# Shaping a nanobody against an archaeal DUF504 protein

A tyrosine on a helix marks this site on the target, a DUF504 domain-containing protein from Archaea. The site also holds methionine, leucine, valine and several charged side chains. The binding effects described here are computational estimates, as are the structures, and only experiments could confirm them.

Target sequence: MARLSKAKRVKRRWVGVRLKREPDREYLESEIQYLIPDSDLRLYDLQKDGQYSIAIIRVPLPDLPRFRMVSEECEWIEPLTTSGKIRLVRERLSIPKPPRRR

Starting nanobody: DVQLVESGGGLVQAGGSLRLSCAASGFTVSSVLTYWGRQAPGKGREWVSGINRNSDKTAYASSVKGRFTISRDNAKNTLYLQMNNLKPEDTALYYCAKVTITGGVLIDYWGQGTQVTVSS

In silico complex, binder last:
């Protein structure tokens, strides 16, 4: 198995966010790309939290400074916490583990 | 009408410095989020550095942090990028941009750019 050099690997971070919208997942996935069109942003968790939604977005590490800055200017998305491990974000936001498919 | 005009690019040897300027008209630079981006030949656009409306928060791409400094002069309605310790990989067309929120959606407006070429 070939290993990429350290300079070629793109590390990621997991950002927990509050959303003022309750769109379906597919619509939200497209709206997130609009924040940084050329980035590999990916939506993971999405659940209701009262009048808002809580979600987890995987952000390439090089794009994290821009993501945080544009999110702070954007009224529909608010970054809450960031970690290198999705488990820690879920714990901090009290998000239950994903259900088993059945 | 909105206009962003970059200047200060040129040819510089590695390790050198340049200061870019972005003169804005048609909007107030302190009323919106603004940033510098760059585009190397054959590559997509890369976000370099941003500054918020109040100038109390700045952010940098990891490739330039510690070498580049974004700043703004509200009286001149002008955005700056001080680039130190330049490297050949910094060679690109540098542009400034403003972020406009329309209907809750972020829309970027860019200038034409100024060329920076760093020789080894």
């Amino acid at each position: 198995m070939a290993r990429l050099s350290k300079a070629k690997r793109v590390k990621r971070r997991w950002v927990g966010v509050r959303l003022k919208r309750e769109p379906d997942r597919e619509y939200l996935e497209s709206e997130i790309q609009y924040l940084i069109p050329d980035s590999d942003l990916r939506l993971y968790d999405l659940q209701k939290d009262g009048q808002y939604s809580i979600a987890i977005i995987r952000v390439p590490l090089p794009d994290l400074p821009r993501f945080r800055m544009v999110s702070e200017e954007c009224e529909w998305i608010e970054p809450l916490t960031t970690s290198g491990k999705i488990r820690l974000v879920r714990e901090r936001l009290s998000i239950p583990k994903p259900p088993r498919r059945r | 009408d909105v206009q962003l005009v970059e200047s200060g690019g040129g040819l510089v040897q590695a390790g050198g410095s340049l200061r870019l300027s972005c003169a804005a008209s048609g909007f107030t630079v302190s009323s919106v989020l603004t940033y510098w981006g760059r585009q190397a030949p054959g590559k997509g656009r890369e976000w370099v550095s941003g500054i918020n409306r109040n100038s109390d928060k700045t952010a940098y791409a990891s490739s330039v942090k510690g070498r580049f400094t974004i700043s703004r002069d509200n009286a001149k309605n002008t955005l700056y990028l001080q680039m130190n310790n330049l490297k050949p990989e910094d060679t690109a067309l540098y542009y400034c941009a403003k972020v406009t929120i329309t209907g809750g959606v972020l829309i970027d407006y860019w200038g034409q750019g100024t060329q920076v070429t760093v020789s080894s």

Residues are numbered sequentially along each chain, not by an antibody scheme. Each variant is made from the incumbent, the best nanobody so far, and compared with it.

## Around the target's nonpolar patch

What happens when A changes to L at position 59, in CDR2?

Prediction: Binding is expected to weaken. The binder's A59 rests against target P65 and M69, whereas the variant cannot be placed reliably on the target. Leucine may be too large for a space that suits a methyl group.

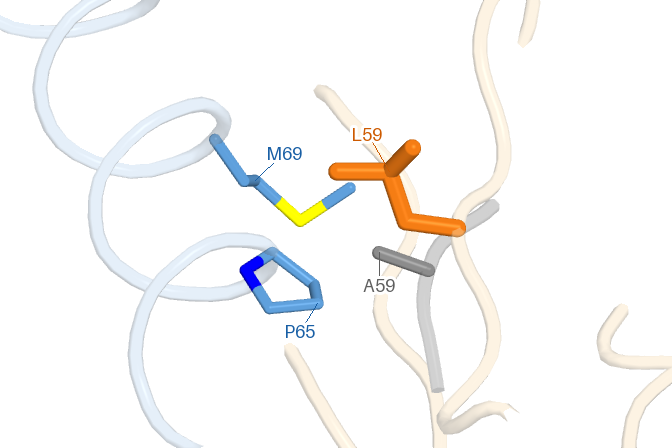
A to L at position 59 is shown with the old side chain gray, the new one orange, and target P65 and M69 blue. The close-ups each come from a single predicted structure, whose polar contacts are dashed; a bond that most other predictions lack is treated as absent in the text.

How does the nanobody fare with Y to K at position 35, in CDR1, and L to I at position 106, in CDR3?

Prediction: The pair is predicted to impair binding. The binder's Y35 has no consistent partner, and its L106 lies against target V70. The variant has no dependable binding orientation, so contacts cannot show whether the new charge or the altered branching is responsible.

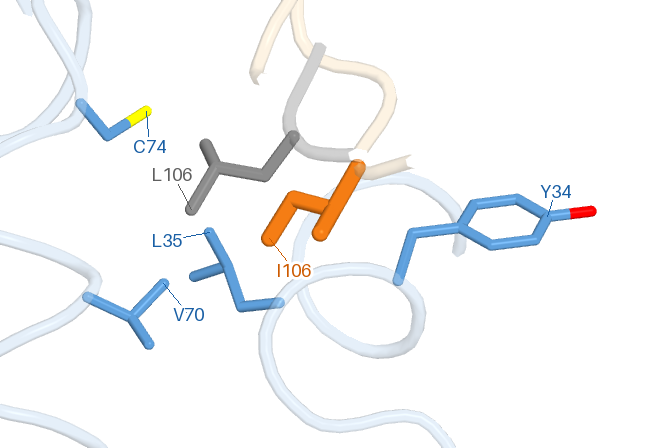
L to I at position 106 appears with target Y34, L35, V70 and C74.

## The target's glutamates

What follows from V to R at position 105, in CDR3?

Prediction: This change is predicted to improve binding and is carried forward. Valine leans on target Y34. Arginine preserves that contact and adds a salt bridge to target E31, probably because its long side chain can lie along the ring while delivering a positive charge.

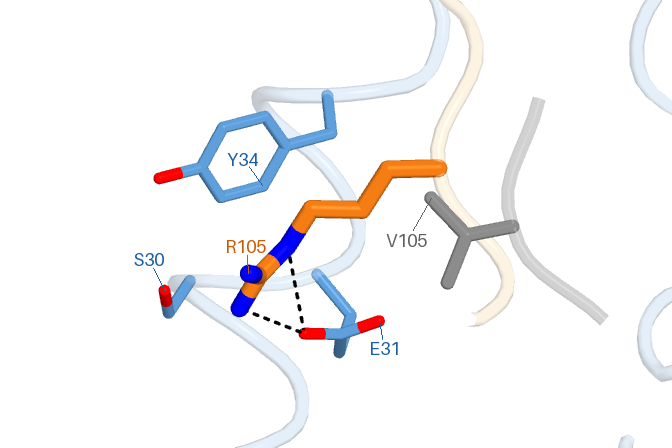
V to R at position 105 is drawn with target S30, E31 and Y34.

What about I to L at position 51 with R to Y at position 53, both in CDR2?

Prediction: The variant is expected to be a weaker binder. Either residue at 51 only grazes target M69. Tyrosine at 53 trades a salt bridge with target E73 for packing and a backbone hydrogen bond. The binder's N52 and N54 also gain contacts with E73, but its K57 stops packing against target E72. These neutral contacts may not repay what is lost.

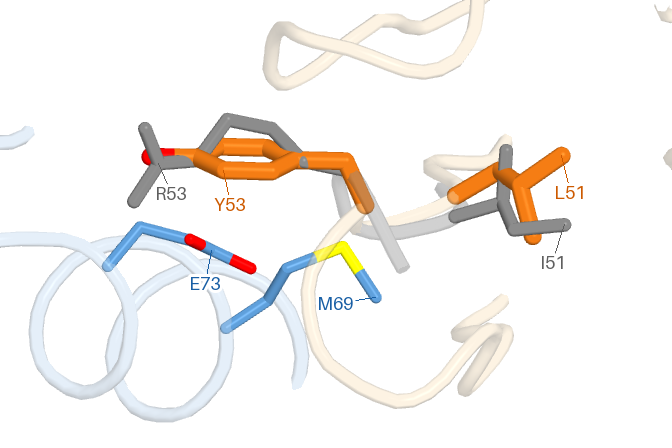
R to Y at position 53 and I to L at position 51 appear with target M69 and E73.

Does N to Q at position 52, in CDR2, matter?

Prediction: Binding is expected to stay about the same, and the incumbent stands. Asparagine merely brushes target M69 and E73. The longer glutamine settles against M69 and hydrogen bonds to target E72, but the binder's K57 loses its packing there, which may cancel the benefit.

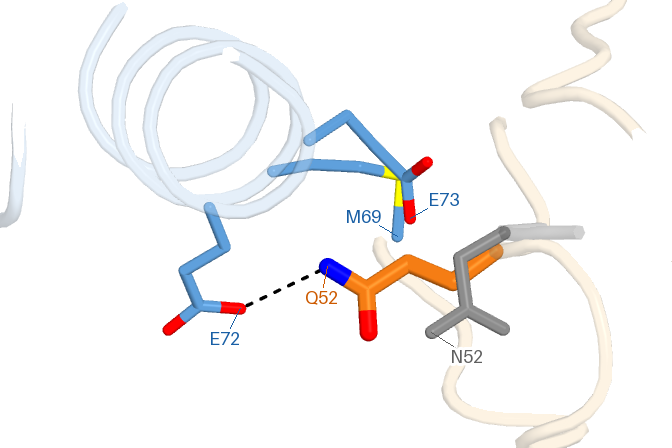
N to Q at position 52 is shown with target M69, E72 and E73.

## CDR3 along the target's helices

How does binding respond to L to A at position 106 with D to E at position 108?

Prediction: This is a predicted gain, and both changes are kept. Leucine touches target L35 and V70; alanine retains L35 and forms a backbone-to-backbone hydrogen bond with target Y34. Either acid at 108 pairs with target R66. The binder's Y35, I101 and G104 gain contacts with target R66, C74 and W76, respectively. The loop may sit more snugly, though neither change can be credited alone.

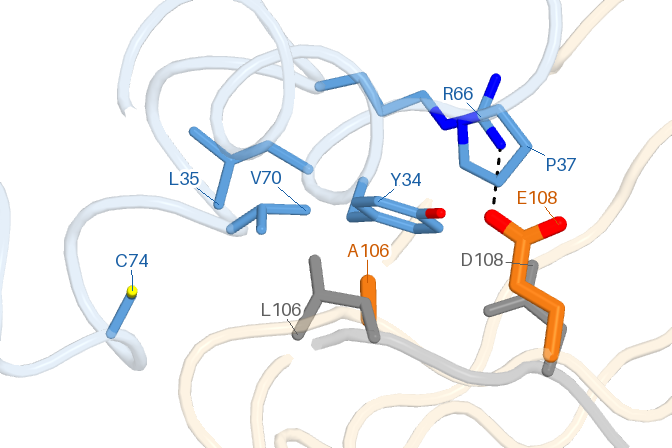
L to A at position 106 and D to E at position 108 appear with target Y34, L35, P37, R66, V70 and C74.

What comes of T to I at position 102 and E to Y at position 108?

Prediction: Together they are predicted to weaken binding. Neither residue at 102 holds a lasting contact. Tyrosine at 108 meets target P37 but gives up the salt bridge to target R66, the likelier source of the cost.

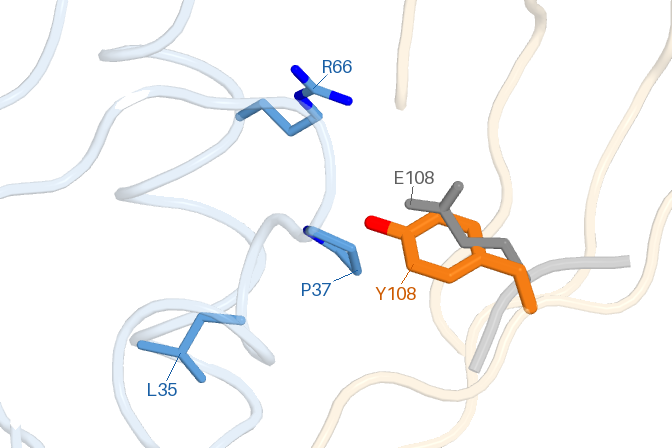
E to Y at position 108 is drawn with target L35, P37 and R66.

What if R to K at position 53 accompanies A to P at position 106?

Prediction: The variant is expected to be a stronger binder and becomes the incumbent. Lysine at 53 scarcely reaches target E73, losing arginine's salt bridge. Proline loses alanine's backbone hydrogen bond but nestles against target Y34, L35 and V70. Its compact ring may fill this nonpolar surface and stiffen the loop, although its effect is not isolated.

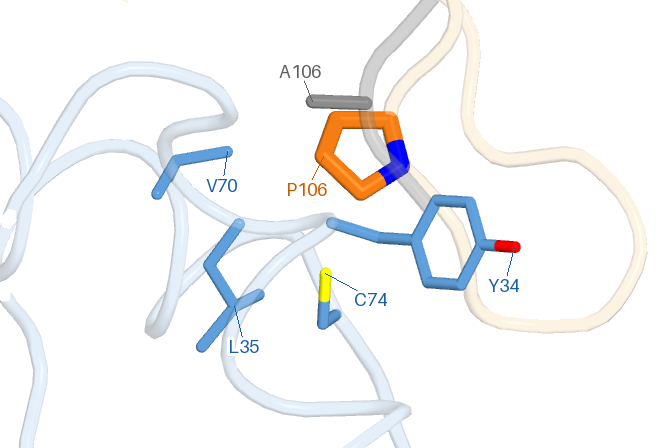
A to P at position 106 is shown with target Y34, L35, V70 and C74.

Where do G to V at position 104 and P to M at position 106 lead?

Prediction: They bring a large predicted loss. Valine replaces glycine's backbone hydrogen bond to target W76 with packing against target E31, W76 and I77. Methionine regains the backbone bond to target Y34 and touches L35 and P37, leaving target V70 to the binder's I101. The binder's E108 loses its salt bridge with target R66. Glycine and proline both have unusual backbone preferences, so replacing them may reshape the loop.

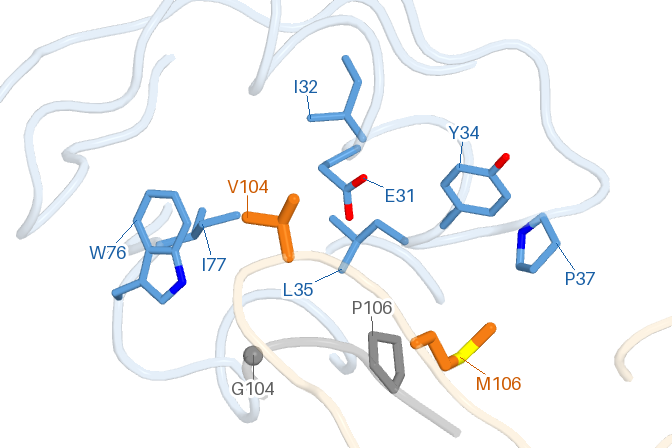
P to M at position 106 and G to V at position 104 appear with target E31, I32, Y34, L35, P37, W76 and I77.

What does I to Y at position 101 do?

Prediction: It is predicted to impair binding. Isoleucine sits against target E73 and C74. Tyrosine keeps C74, reaches target L35 and V70, and hydrogen bonds to the L35 backbone. Meanwhile the binder's L33 loses touch with V70, suggesting that the ring crowds a neighbour.

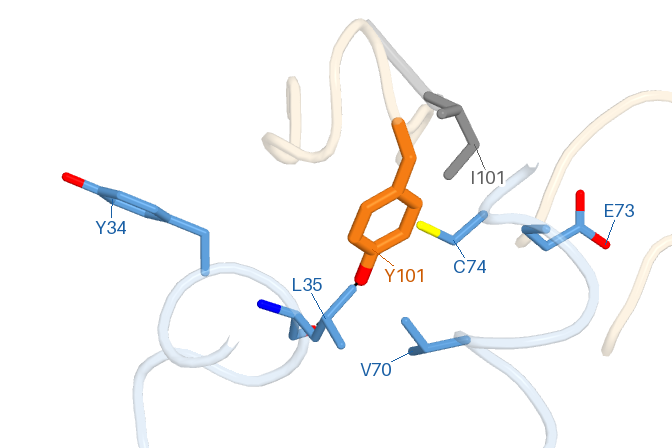
I to Y at position 101 is drawn with target Y34, L35, V70, E73 and C74.

## Charge pairs in CDR2 and CDR3

How does K to N at position 57 compare?

Prediction: Predicted binding is essentially unchanged, so lysine stays. Its salt bridge with target E72 becomes a hydrogen bond, suggesting that a neutral polar partner suffices here.

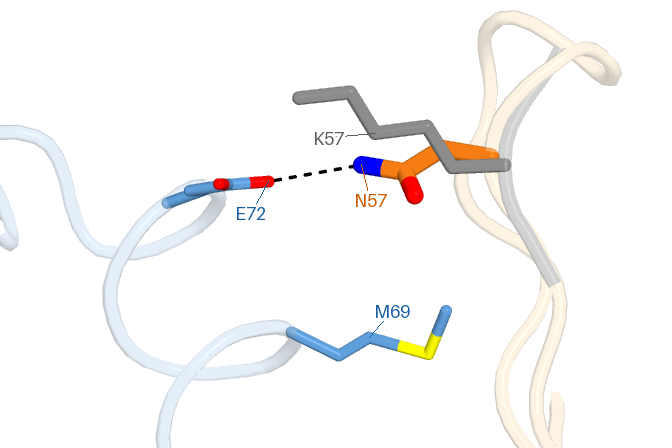
K to N at position 57 is shown with target M69 and E72.

What results from G to K at position 104 and R to Q at position 105?

Prediction: A weaker binder is expected. Lysine keeps the backbone bond to target W76 and adds contacts, including a hydrogen bond to target Y27, but brings its positive charge near target R21. Glutamine stays against target Y34 without the salt bridge to E31. Repulsion and the missing charge pair could both contribute.

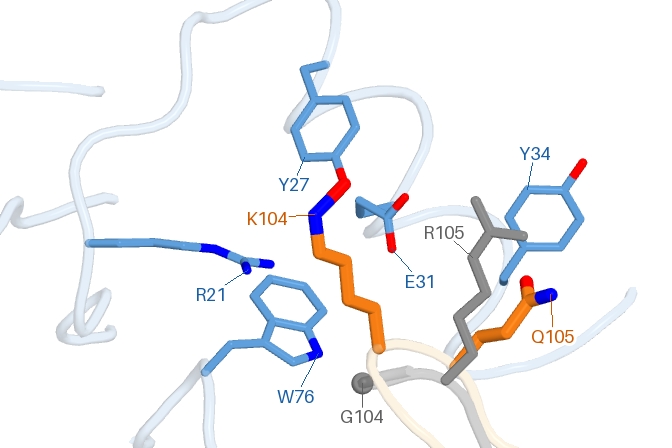
G to K at position 104 and R to Q at position 105 appear with target R21, Y27, E31, Y34 and W76.

And K to L at position 57 with R to Y at position 105?

Prediction: The result is a predicted loss. Leucine touches target M69 instead of pairing with E72. Tyrosine lies against target Y34 and E31, hydrogen bonding to the latter, while the binder's L33 parts from target V70. Both salt bridges disappear; since asparagine is tolerated at 57, the one from 105 may matter more.

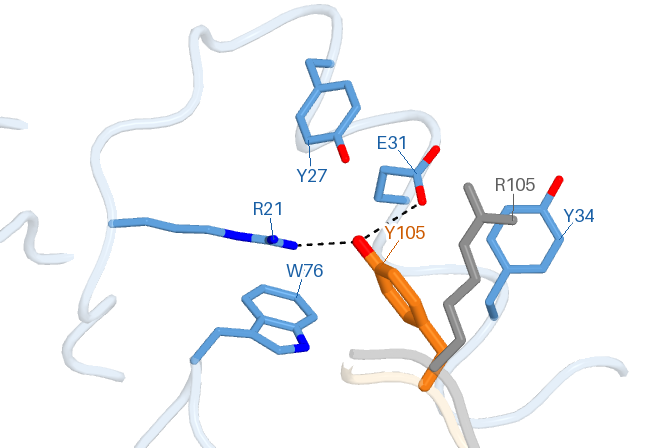
R to Y at position 105 is drawn with target R21, Y27, E31, Y34 and W76.

## Facing target M69 and Y34

What is the effect of L to A at position 33, in CDR1, with G to R at position 50, in CDR2?

Prediction: Binding is predicted to weaken sharply. The binder's L33 spans target M69, V70 and E73, and its G50 only skims M69. No trustworthy arrangement emerges for the variant. Alanine may leave the patch uncovered, or arginine may lack room.

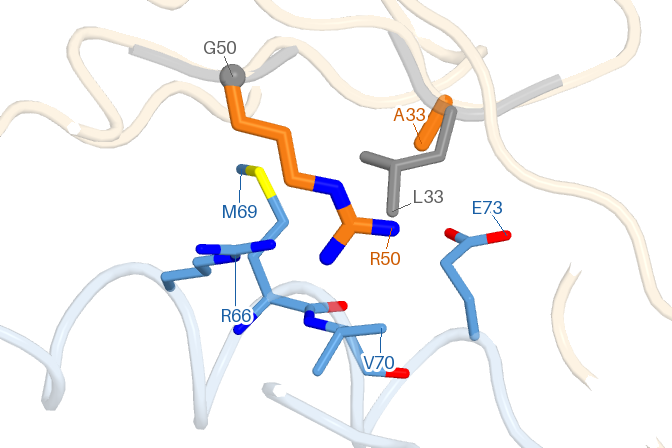
G to R at position 50 and L to A at position 33 are overlaid on the incumbent's pose, with target R66, M69, V70 and E73.

How do R to I at position 105 and P to A at position 106 fare?

Prediction: The variant is expected to be a much weaker binder. Isoleucine touches target Y34 but cannot pair with E31. Alanine keeps target L35 and recovers the backbone bond to Y34, yet loses proline's packing against Y34 and V70. Losing charge and packing together plausibly explains the size of the drop.

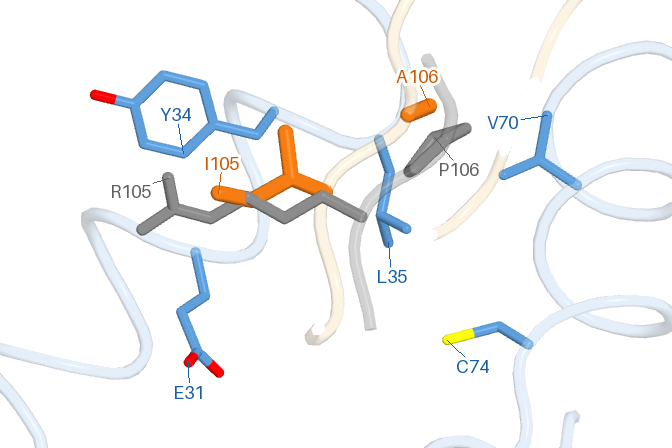
P to A at position 106 and R to I at position 105 appear with target E31, Y34, L35, V70 and C74.

What happens with G to K at position 50 and R to W at position 105?

Prediction: The pair is predicted to impair binding severely. How the variant would sit is uncertain. Lysine adds bulk and charge where glycine just reaches target M69, and tryptophan cannot reproduce arginine's salt bridge to target E31. Either could be responsible.

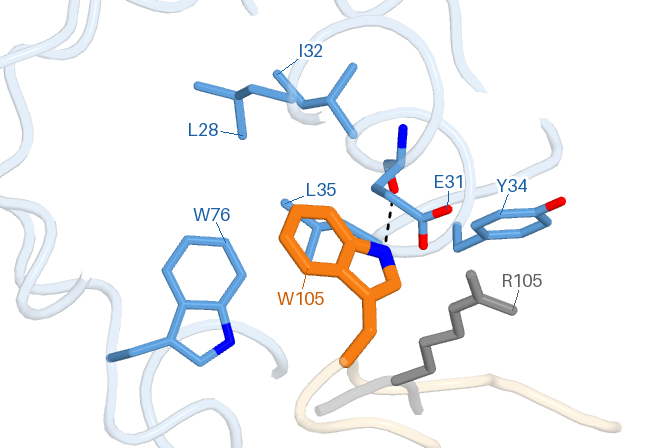
R to W at position 105 is shown with target L28, E31, I32, Y34, L35 and W76.

## The whole interface

The best design carries R to K at position 53, V to R at position 105, L to P at position 106 and D to E at position 108. It is expected to be a far stronger binder than the starting nanobody, and its interface is modelled with confidence.

Final sequence: DVQLVESGGGLVQAGGSLRLSCAASGFTVSSVLTYWGRQAPGKGREWVSGINKNSDKTAYASSVKGRFTISRDNAKNTLYLQMNNLKPEDTALYYCAKVTITGGRPIEYWGQGTQVTVSS

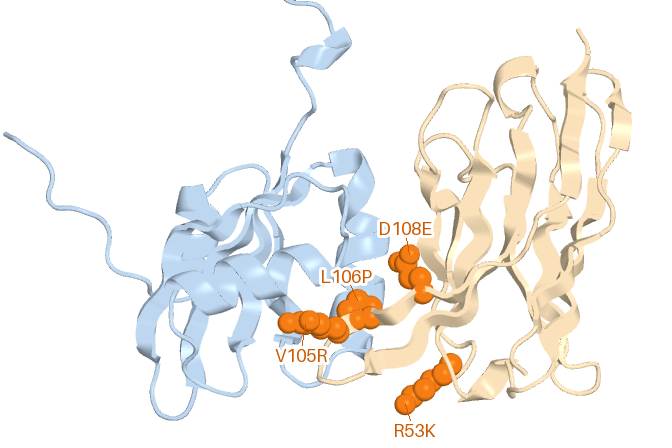
The final complex shows the target in pale blue, the binder in pale orange, and side chains that differ from the start as orange spheres.

The predictions favor close nonpolar packing flanked by complementary charges. On the binder, L33 and a small A59 cover target M69, while framework W47 meets target P65 and R66. In CDR3 they favor isoleucine at 101, glycine at 104 beside target W76, and compact proline at 106 against target Y34, L35 and V70.

Arginine at 105, facing target E31, has the clearest support, because it brings a predicted gain on its own. An acid at 108 suits target R66, and position 57 accepts lysine or asparagine opposite target E72.

The predictions argue against extra bulk at 59 or 101. Less certainly, because the changes come in pairs, they also disfavor long positive side chains at 50, trimming L33, replacing G104, and removing the charge at 105 or 108.